User: My target is a DUF86 domain-containing protein from Ignavibacteriota: MKLDDRIRIQHIVDAAEEALSFVAGVEEKDFSQNRMIILSVIKDIEIIGEAASRISEETKLKYSDIPWKDIVGMRNRLIHSYFDVDIKLVWNTTRNNLPLLLKSLKKILSYSK

The starting design is a 90-residue minibinder: NEIERSFESLMKSLSGNPEIARLLREFQREYEEFMKVFNDPSSSEEELERYFSRLLDAFFDLFLEIRSSGLKKEKRMLFSLFEAIYDEAQ

Here is the predicted structure of the unmutated complex.
């Protein structure tokens, strides 16, 4: 795996861990009332999508079990603007999807240098 | 105005933290640039979103540094300031 792609995967891991840290011990009702947490998670989701968009097609084909297209398009599915956010979908993406993505990417990083 | 006074208060409170004060000045500059775009009737929705994204980046750079430094009062001041900015931009 190219060094640049490894760095991009590490950025995704770091952003996913940060997003999960913002919701650690937080209930959905509290999340929905906390604009700072919501916007913090959205910025991490944007970092994840941007880093994923820069990963080479060679690497994406090698690890094709990862839904790269969904990850790249994730921000646009969750929000139309910073003032029009699908809060429930952001919550569910963070709580349900990011842990699985994180586990898969950490496994990839453990196989490469 | 209220937002400008909030920037001044936070700047005073952070005067002993030069790197954090630098991040606050960057956040203030991005606020000013965003407001120029926001108040310009010719600005596109895409341009507004781009400048708000820059403002939000500067906010989070500052927030993370304040949080990692344990500056609880300044964290609350920053949250109140950002809420005021967000409300003005709606």
């Amino acid at each position: 795996m190219k060094l640049d792609d490894r760095i991009r995967i590490q950025h995704i891991v770091d952003a996913a861990e940060e997003a999960l840290s913002f919701v650690a011990g937080v209930e959905e009702k509290d999340f929905s009332q906390n604009r700072m947490i919501i916007l913090s998670v959205i910025k991490d989701i944007e970092i994840i999508g941007e880093a994923a968009s820069r990963i080479s097609e060679e690497t994406k084909l090698k690890y094709s079990d990862i839904p790269w297209k969904d990850i790249v398009g994730m921000r646009n599915r969750l929000i139309h603007s910073y003032f029009d956010v699908d809060i429930k979908l952001v919550w569910n993406t963070t709580r349900n999807n990011l842990p699985l993505l994180l586990k898969s990417l950490k496994k990839i990083l453990s196989y490469s240098k | 105005n209220e937002i400008e006074r909030s920037f001044e208060s936070l700047m005073k409170s952070l005067s002993g933290n030069p790197e954090i004060a630098r991040l606050l000045r960057e956040f203030q500059r991005e606020y000013e640039e965003f407001m120029k775009v926001f108040n310009d009737p010719s600005s596109s929705e895409e341009e507004l979103e781009r400048y708000f994204s820059r403002l939000l980046d500067a906010f989070f750079d500052l927030f993370l540094e304040i949080r990692s430094s344990g500056l609880k009062k300044e964290k609350r001041m920053l949250f109140s300031l950002f809420e005021a900015i967000y409300d003005e931009a709606q």

How does it sit?

Advisor: Its third and fourth helices lay hydrophobic side chains against the target's Met36, Leu39, Tyr82 and Phe83, with salt bridges to target Arg35, Lys43 and Arg75. Every structure and binding outcome here comes from computation rather than experiment.

User: Does mutating binder Phe52 to Met give stronger binding than the starting design?

Advisor: No, predicted binding weakens. Phe52, on helix 3, rests against target Tyr82 and Phe83. The variant has no reliable pose, but a flexible chain may replace those aromatic contacts poorly.

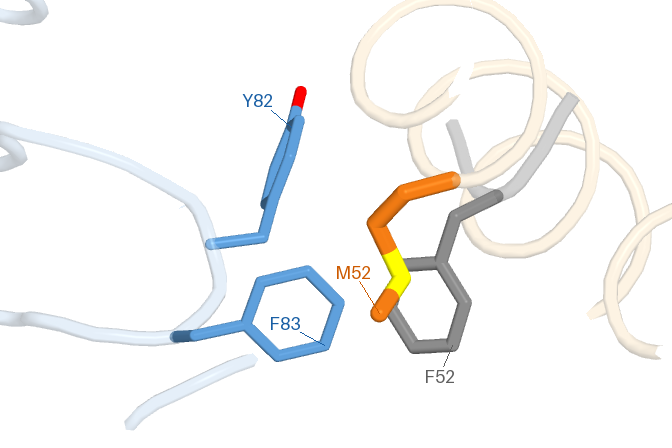
Phe52 to Met beside target Tyr82 and Phe83, with the old side chain gray, the new one orange and target residues blue. Here and below, any dashes link polar atoms that lie close in one sampled model; some don't hold up in repeat predictions, and the text doesn't count them.

User: What would you expect Leu56 to Met to do?

Advisor: Probably weaken binding. Leu56, a helical turn along, touches target Leu39, Lys43 and Tyr82. The longer methionine may fit less neatly, though its placement is uncertain.

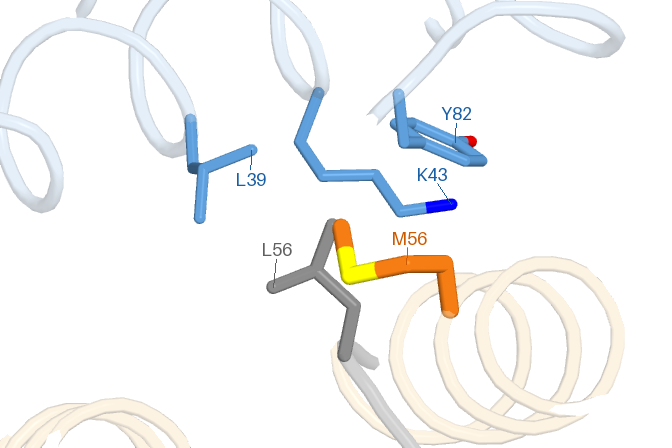
Leu56 to Met near target Leu39, Lys43 and Tyr82.

User: If built, would the Phe52 to Glu design beat the start?

Advisor: Probably not; it is predicted to fall short. Its contacts are unresolved, but a carboxylate seems a poor partner for the target rings that phenylalanine covers.

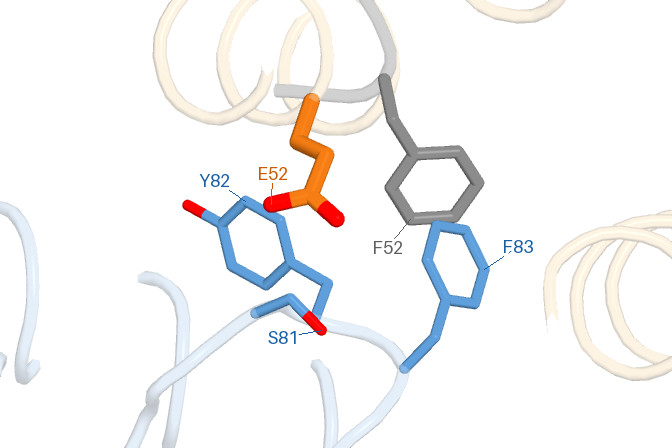
Phe52 to Glu near target Ser81, Tyr82 and Phe83.

User: Does Phe59 to Asp strengthen binding?

Advisor: No, modelled binding weakens. Phe59, on helix 3, lies against target Met36. No dependable pose emerges, but a short, charged side chain presumably gives up that hydrophobic contact.

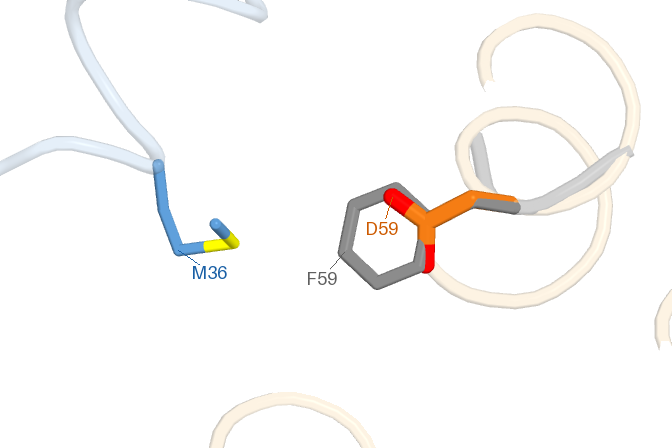
Phe59 to Asp, laid onto the earlier design's pose, beside target Met36.

User: What should Phe60 to Tyr do, if anything?

Advisor: It is predicted to strengthen binding greatly. On helix 3, phenylalanine touches target Leu39 and Ser40. Tyrosine keeps Ser40, trades Leu39 for the target's Phe22, Lys43, Asp44 and Ile47, and hydrogen-bonds to Asp44. The gain plausibly comes from supplying a hydroxyl to that carboxylate while keeping a ring for packing.

Elsewhere, binder Phe52 reaches target Leu39, and binder Phe63 meets target Phe22 and Ile37. Binder Glu49 loses its salt bridge to target Arg75, and binder Ser53 its hydrogen bond to target Lys43. This becomes the working design.

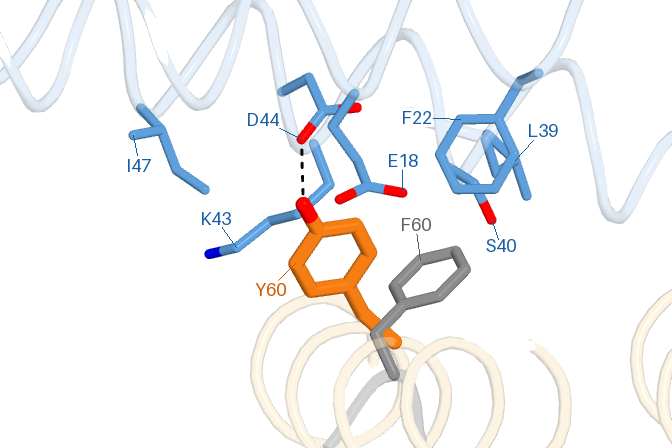
Phe60 to Tyr among target Phe22, Leu39, Ser40, Lys43, Asp44 and Ile47.

User: Would Phe52 to Met, built on this working design, beat it?

Advisor: Probably not; it falls far short in the prediction. Methionine still touches target Tyr82 and Phe83 but misses Leu39, and binder Phe63 loses target Ile37. The broad ring seems to fill this patch better.

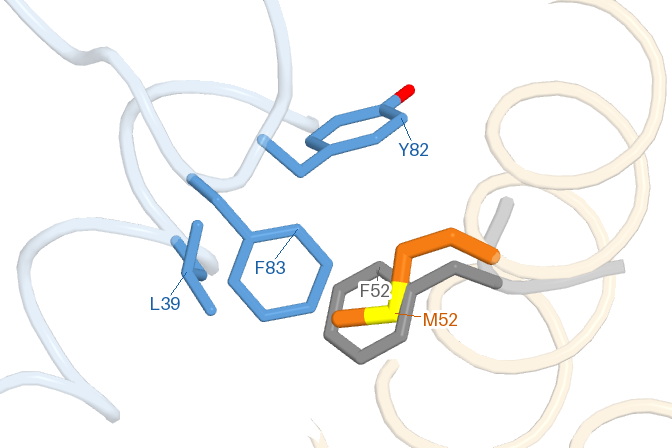
Phe52 to Met beside target Leu39, Tyr82 and Phe83.

User: Does Leu56 to Gln improve on the working design?

Advisor: No, computed binding drops sharply. Leucine now sits against target Leu39 and Tyr82. Glutamine cannot be placed with confidence, but burying its polar amide there could be costly.

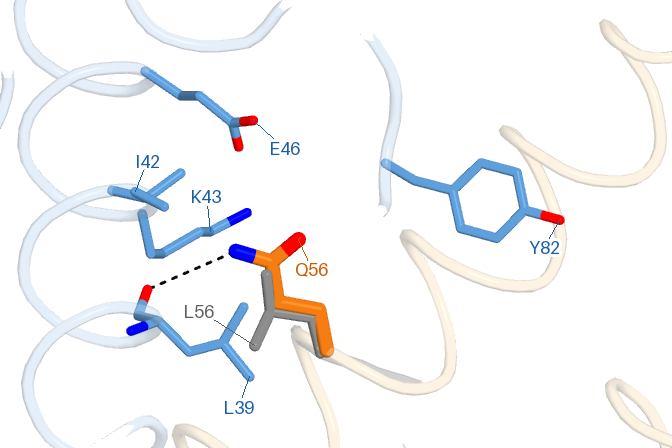
Leu56 to Gln near target Leu39, Ile42, Lys43, Glu46 and Tyr82.

User: What do you expect from Arg67 to His?

Advisor: Stronger predicted binding. Arg67, on helix 3, forms a salt bridge with target Glu18, hydrogen-bonds to target Ser21 through both side chain and backbone, and touches target Phe22. Histidine keeps the Ser21 side-chain bond and the Phe22 contact, while binder Tyr60 gains a hydrogen bond to Glu18.

Binder Glu49 and Phe52 lose touch with target Ser81 and Leu39 respectively, and binder Ser53 loses its hydrogen bond to target Tyr82. With these losses, the contacts do not clearly explain the gain. His67 joins Tyr60 in the working design.

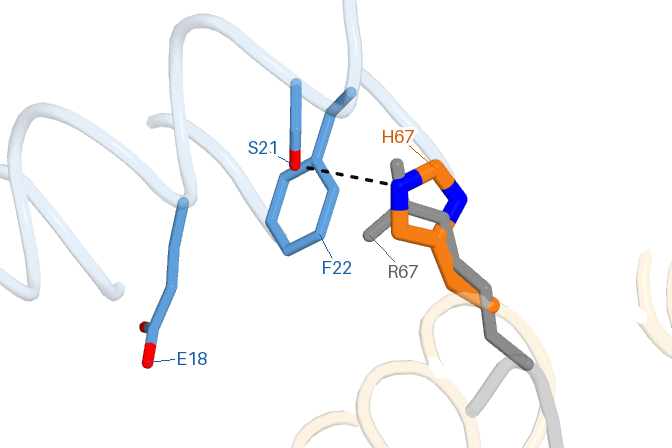
Arg67 to His beside target Glu18, Ser21 and Phe22.

User: Would a Leu56 to Val design bind better still?

Advisor: Probably not; they are predicted to be about even. Valine keeps target Tyr82 and lets go of Leu39. Given the methionine and glutamine results, a compact, branched hydrocarbon may be what matters. Leu56 stays.

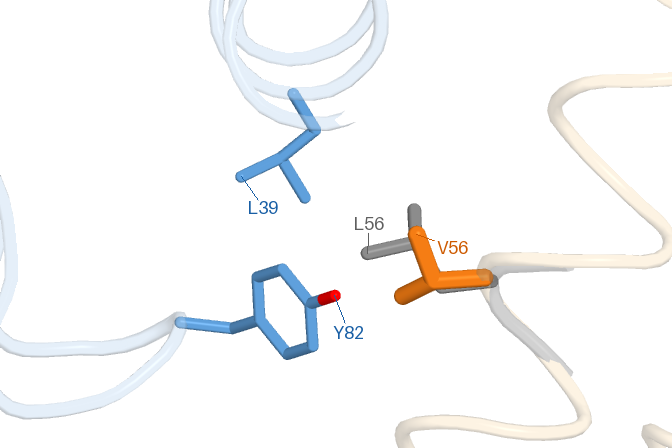
Leu56 to Val beside target Leu39 and Tyr82.

User: Does Phe63 to Tyr bring stronger binding?

Advisor: No, predicted binding is much weaker. Phe63, on helix 3, nestles among target Phe22, Met36 and Ser40. The new pose is uncertain, but the hydroxyl may lack room or a partner here.

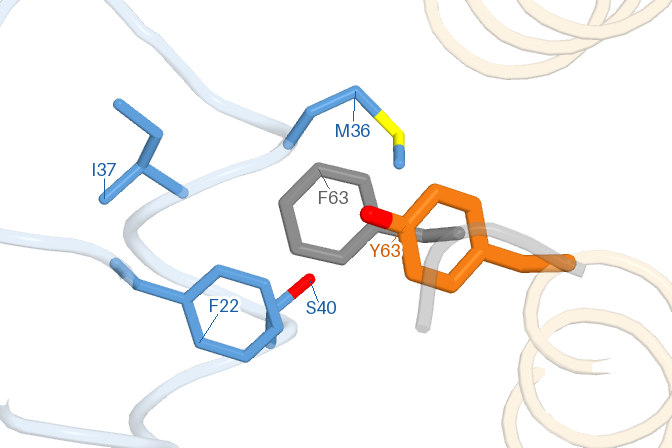
Phe63 to Tyr among target Phe22, Met36, Ile37 and Ser40.

User: How would binder Glu83 to Leu affect binding?

Advisor: It is expected to weaken it greatly. This helix 4 glutamate lies against target Arg35 and hydrogen-bonds to its backbone. Leucine's placement is unclear, but it offers neither that bond nor a complementary charge, which may explain the drop.

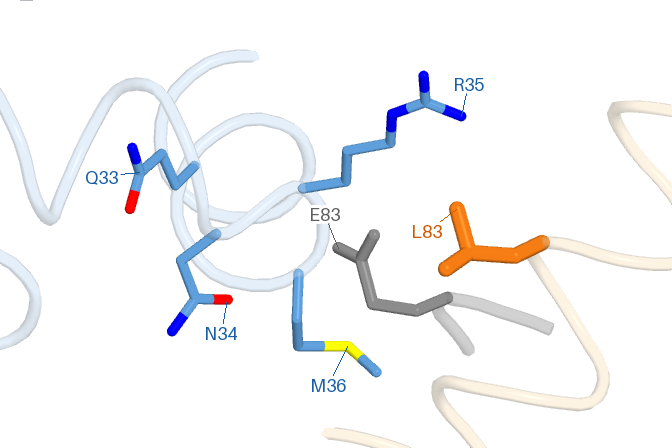
Glu83 to Leu near target Gln33, Asn34, Arg35 and Met36.

User: If built, would Tyr60 to Gln beat the working design?

Advisor: Probably not; it is modelled as far weaker. Tyrosine bonds to target Glu18 and Asp44 while its ring packs broadly. No trustworthy pose emerges for glutamine, which can form hydrogen bonds but probably lacks the reach and surface.

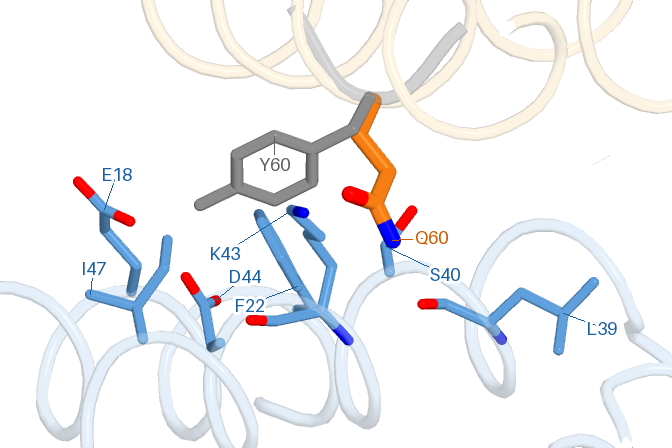
Tyr60 to Gln, laid onto the earlier design's pose, near target Glu18, Phe22, Lys43 and Asp44.

User: Does binder Phe82 to Tyr tighten binding?

Advisor: No, computed binding falls steeply. This helix 4 ring rests against target Arg35, Met36 and Leu39. A hydroxyl may crowd that site or be stranded from water, though the variant's geometry is unsettled.

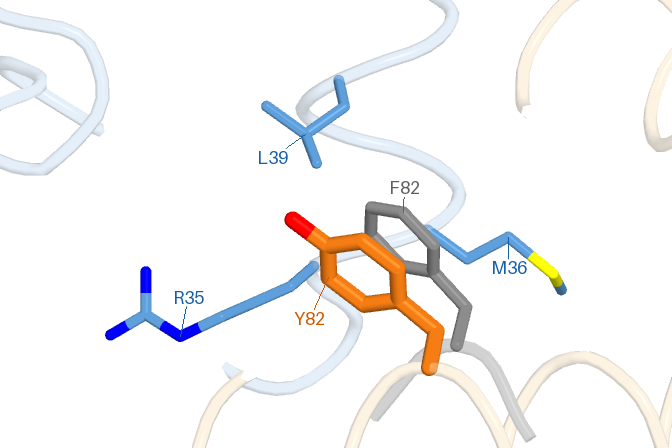
Phe82 to Tyr beside target Arg35, Met36 and Leu39.

User: What would Phe82 to Met do?

Advisor: Weaken binding greatly, by the prediction. Methionine retains only target Met36. Binder His67 also loses its hydrogen bond to target Ser21, and binder Glu83 its bond to the target's Arg35 backbone. Hydrophobicity alone appears insufficient without the ring's shape.

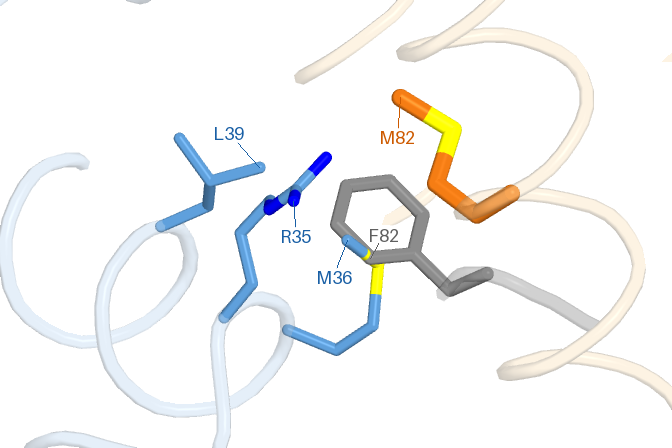
Phe82 to Met beside target Arg35, Met36 and Leu39.

User: Would an Asp57 to Ser design outdo the working design?

Advisor: Probably not; it is predicted to fall far short. The salt bridge from this helix 3 position to target Lys43 becomes a hydrogen bond. Although binder Ser53 gains contact with target Tyr82, the charge pairing seems to matter more.

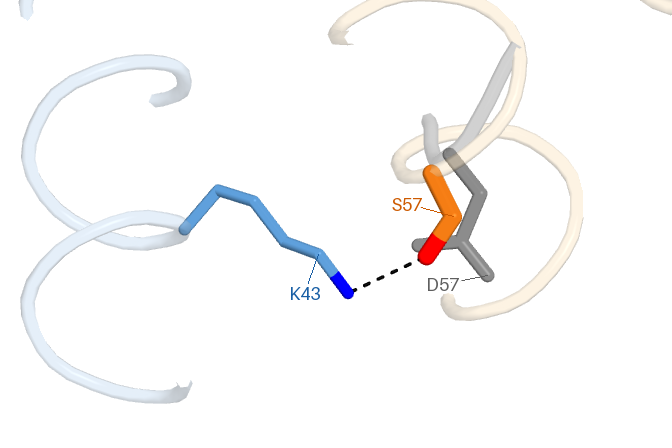
Asp57 to Ser beside target Lys43.

User: Does binder Phe82 to Asp give stronger binding?

Advisor: No, modelled binding is far weaker. Aspartate's contacts are uncertain, but having target Arg35 nearby apparently cannot make up for removing the ring from target Met36 and Leu39.

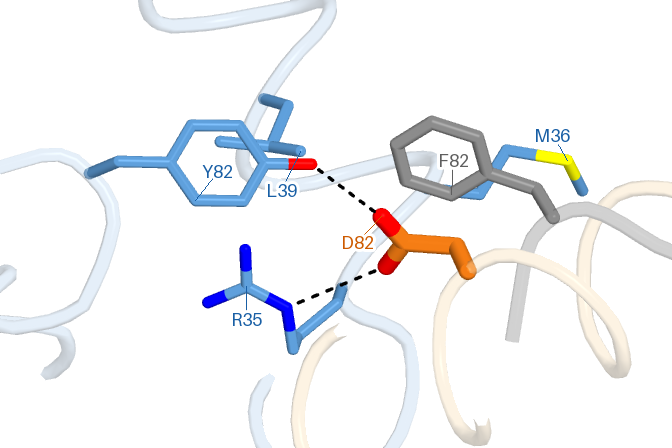
Phe82 to Asp near target Arg35, Met36, Leu39 and Tyr82.

User: What would you expect of Leu64 to Arg?

Advisor: Stronger binding is predicted. Leu64, on helix 3, touches target Glu18 and Phe22. Arginine keeps both contacts and adds a salt bridge to Glu18, a likely source of the gain. Binder Ser53 regains its hydrogen bond to target Tyr82 and packs against it, and binder His67 bonds to the target's Ser21 backbone, while binder Leu56 loses target Leu39. The working design takes Arg64.

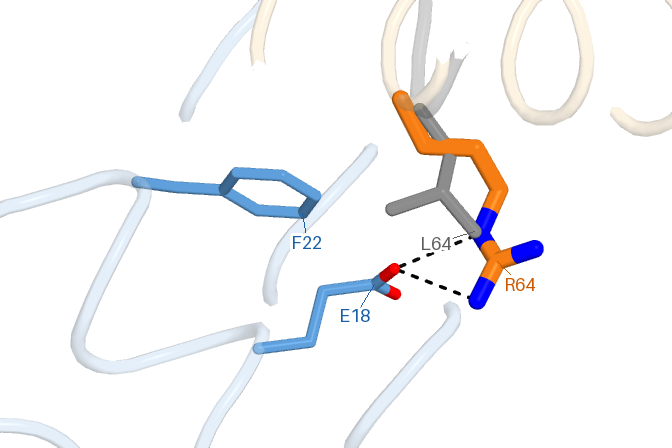
Leu64 to Arg beside target Glu18 and Phe22.

User: Which design is best overall?

Advisor: The one combining Phe60 to Tyr, Arg67 to His and Leu64 to Arg. It has a confidently modelled interface and is predicted to bind far better than the start: NEIERSFESLMKSLSGNPEIARLLREFQREYEEFMKVFNDPSSSEEELERYFSRLLDAFYDLFREIHSSGLKKEKRMLFSLFEAIYDEAQ

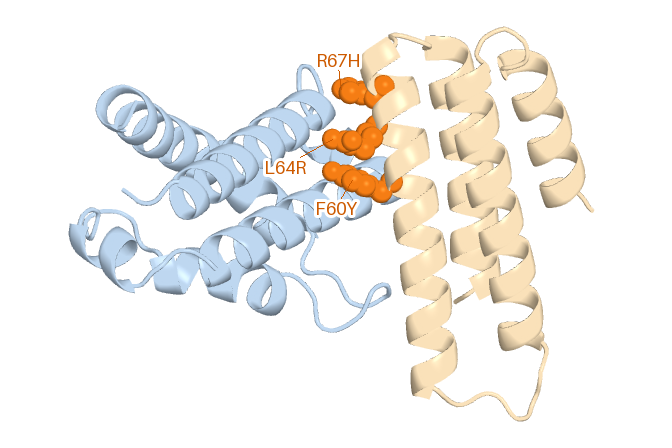
The final complex, with the target pale blue, the binder pale orange and the mutated side chains Tyr60, Arg64 and His67 as orange spheres.

User: What does this target want from a binder?

Advisor: The predictions favor a hydrophobic face with well-placed polar partners. On the binder, that means phenylalanine at 52, 59, 63 and 82, covering the target's Phe22, Met36, Leu39, Tyr82 and Phe83, with leucine or valine at 56. Binder Tyr60 supplies both a ring and a hydroxyl that reaches target Glu18 and Asp44. Around these, binder Asp57, Arg64, His67 and Glu83 pair with target Lys43, Glu18, Ser21 and Arg35 respectively.

The predictions disfavor methionine at binder positions 52, 56 and 82, acids at 52, 59 and 82, glutamine at 56 or 60, and giving up the carboxylates at 57 or 83. An added hydroxyl is favored at 60, where it finds acidic partners, but not at 63 or 82.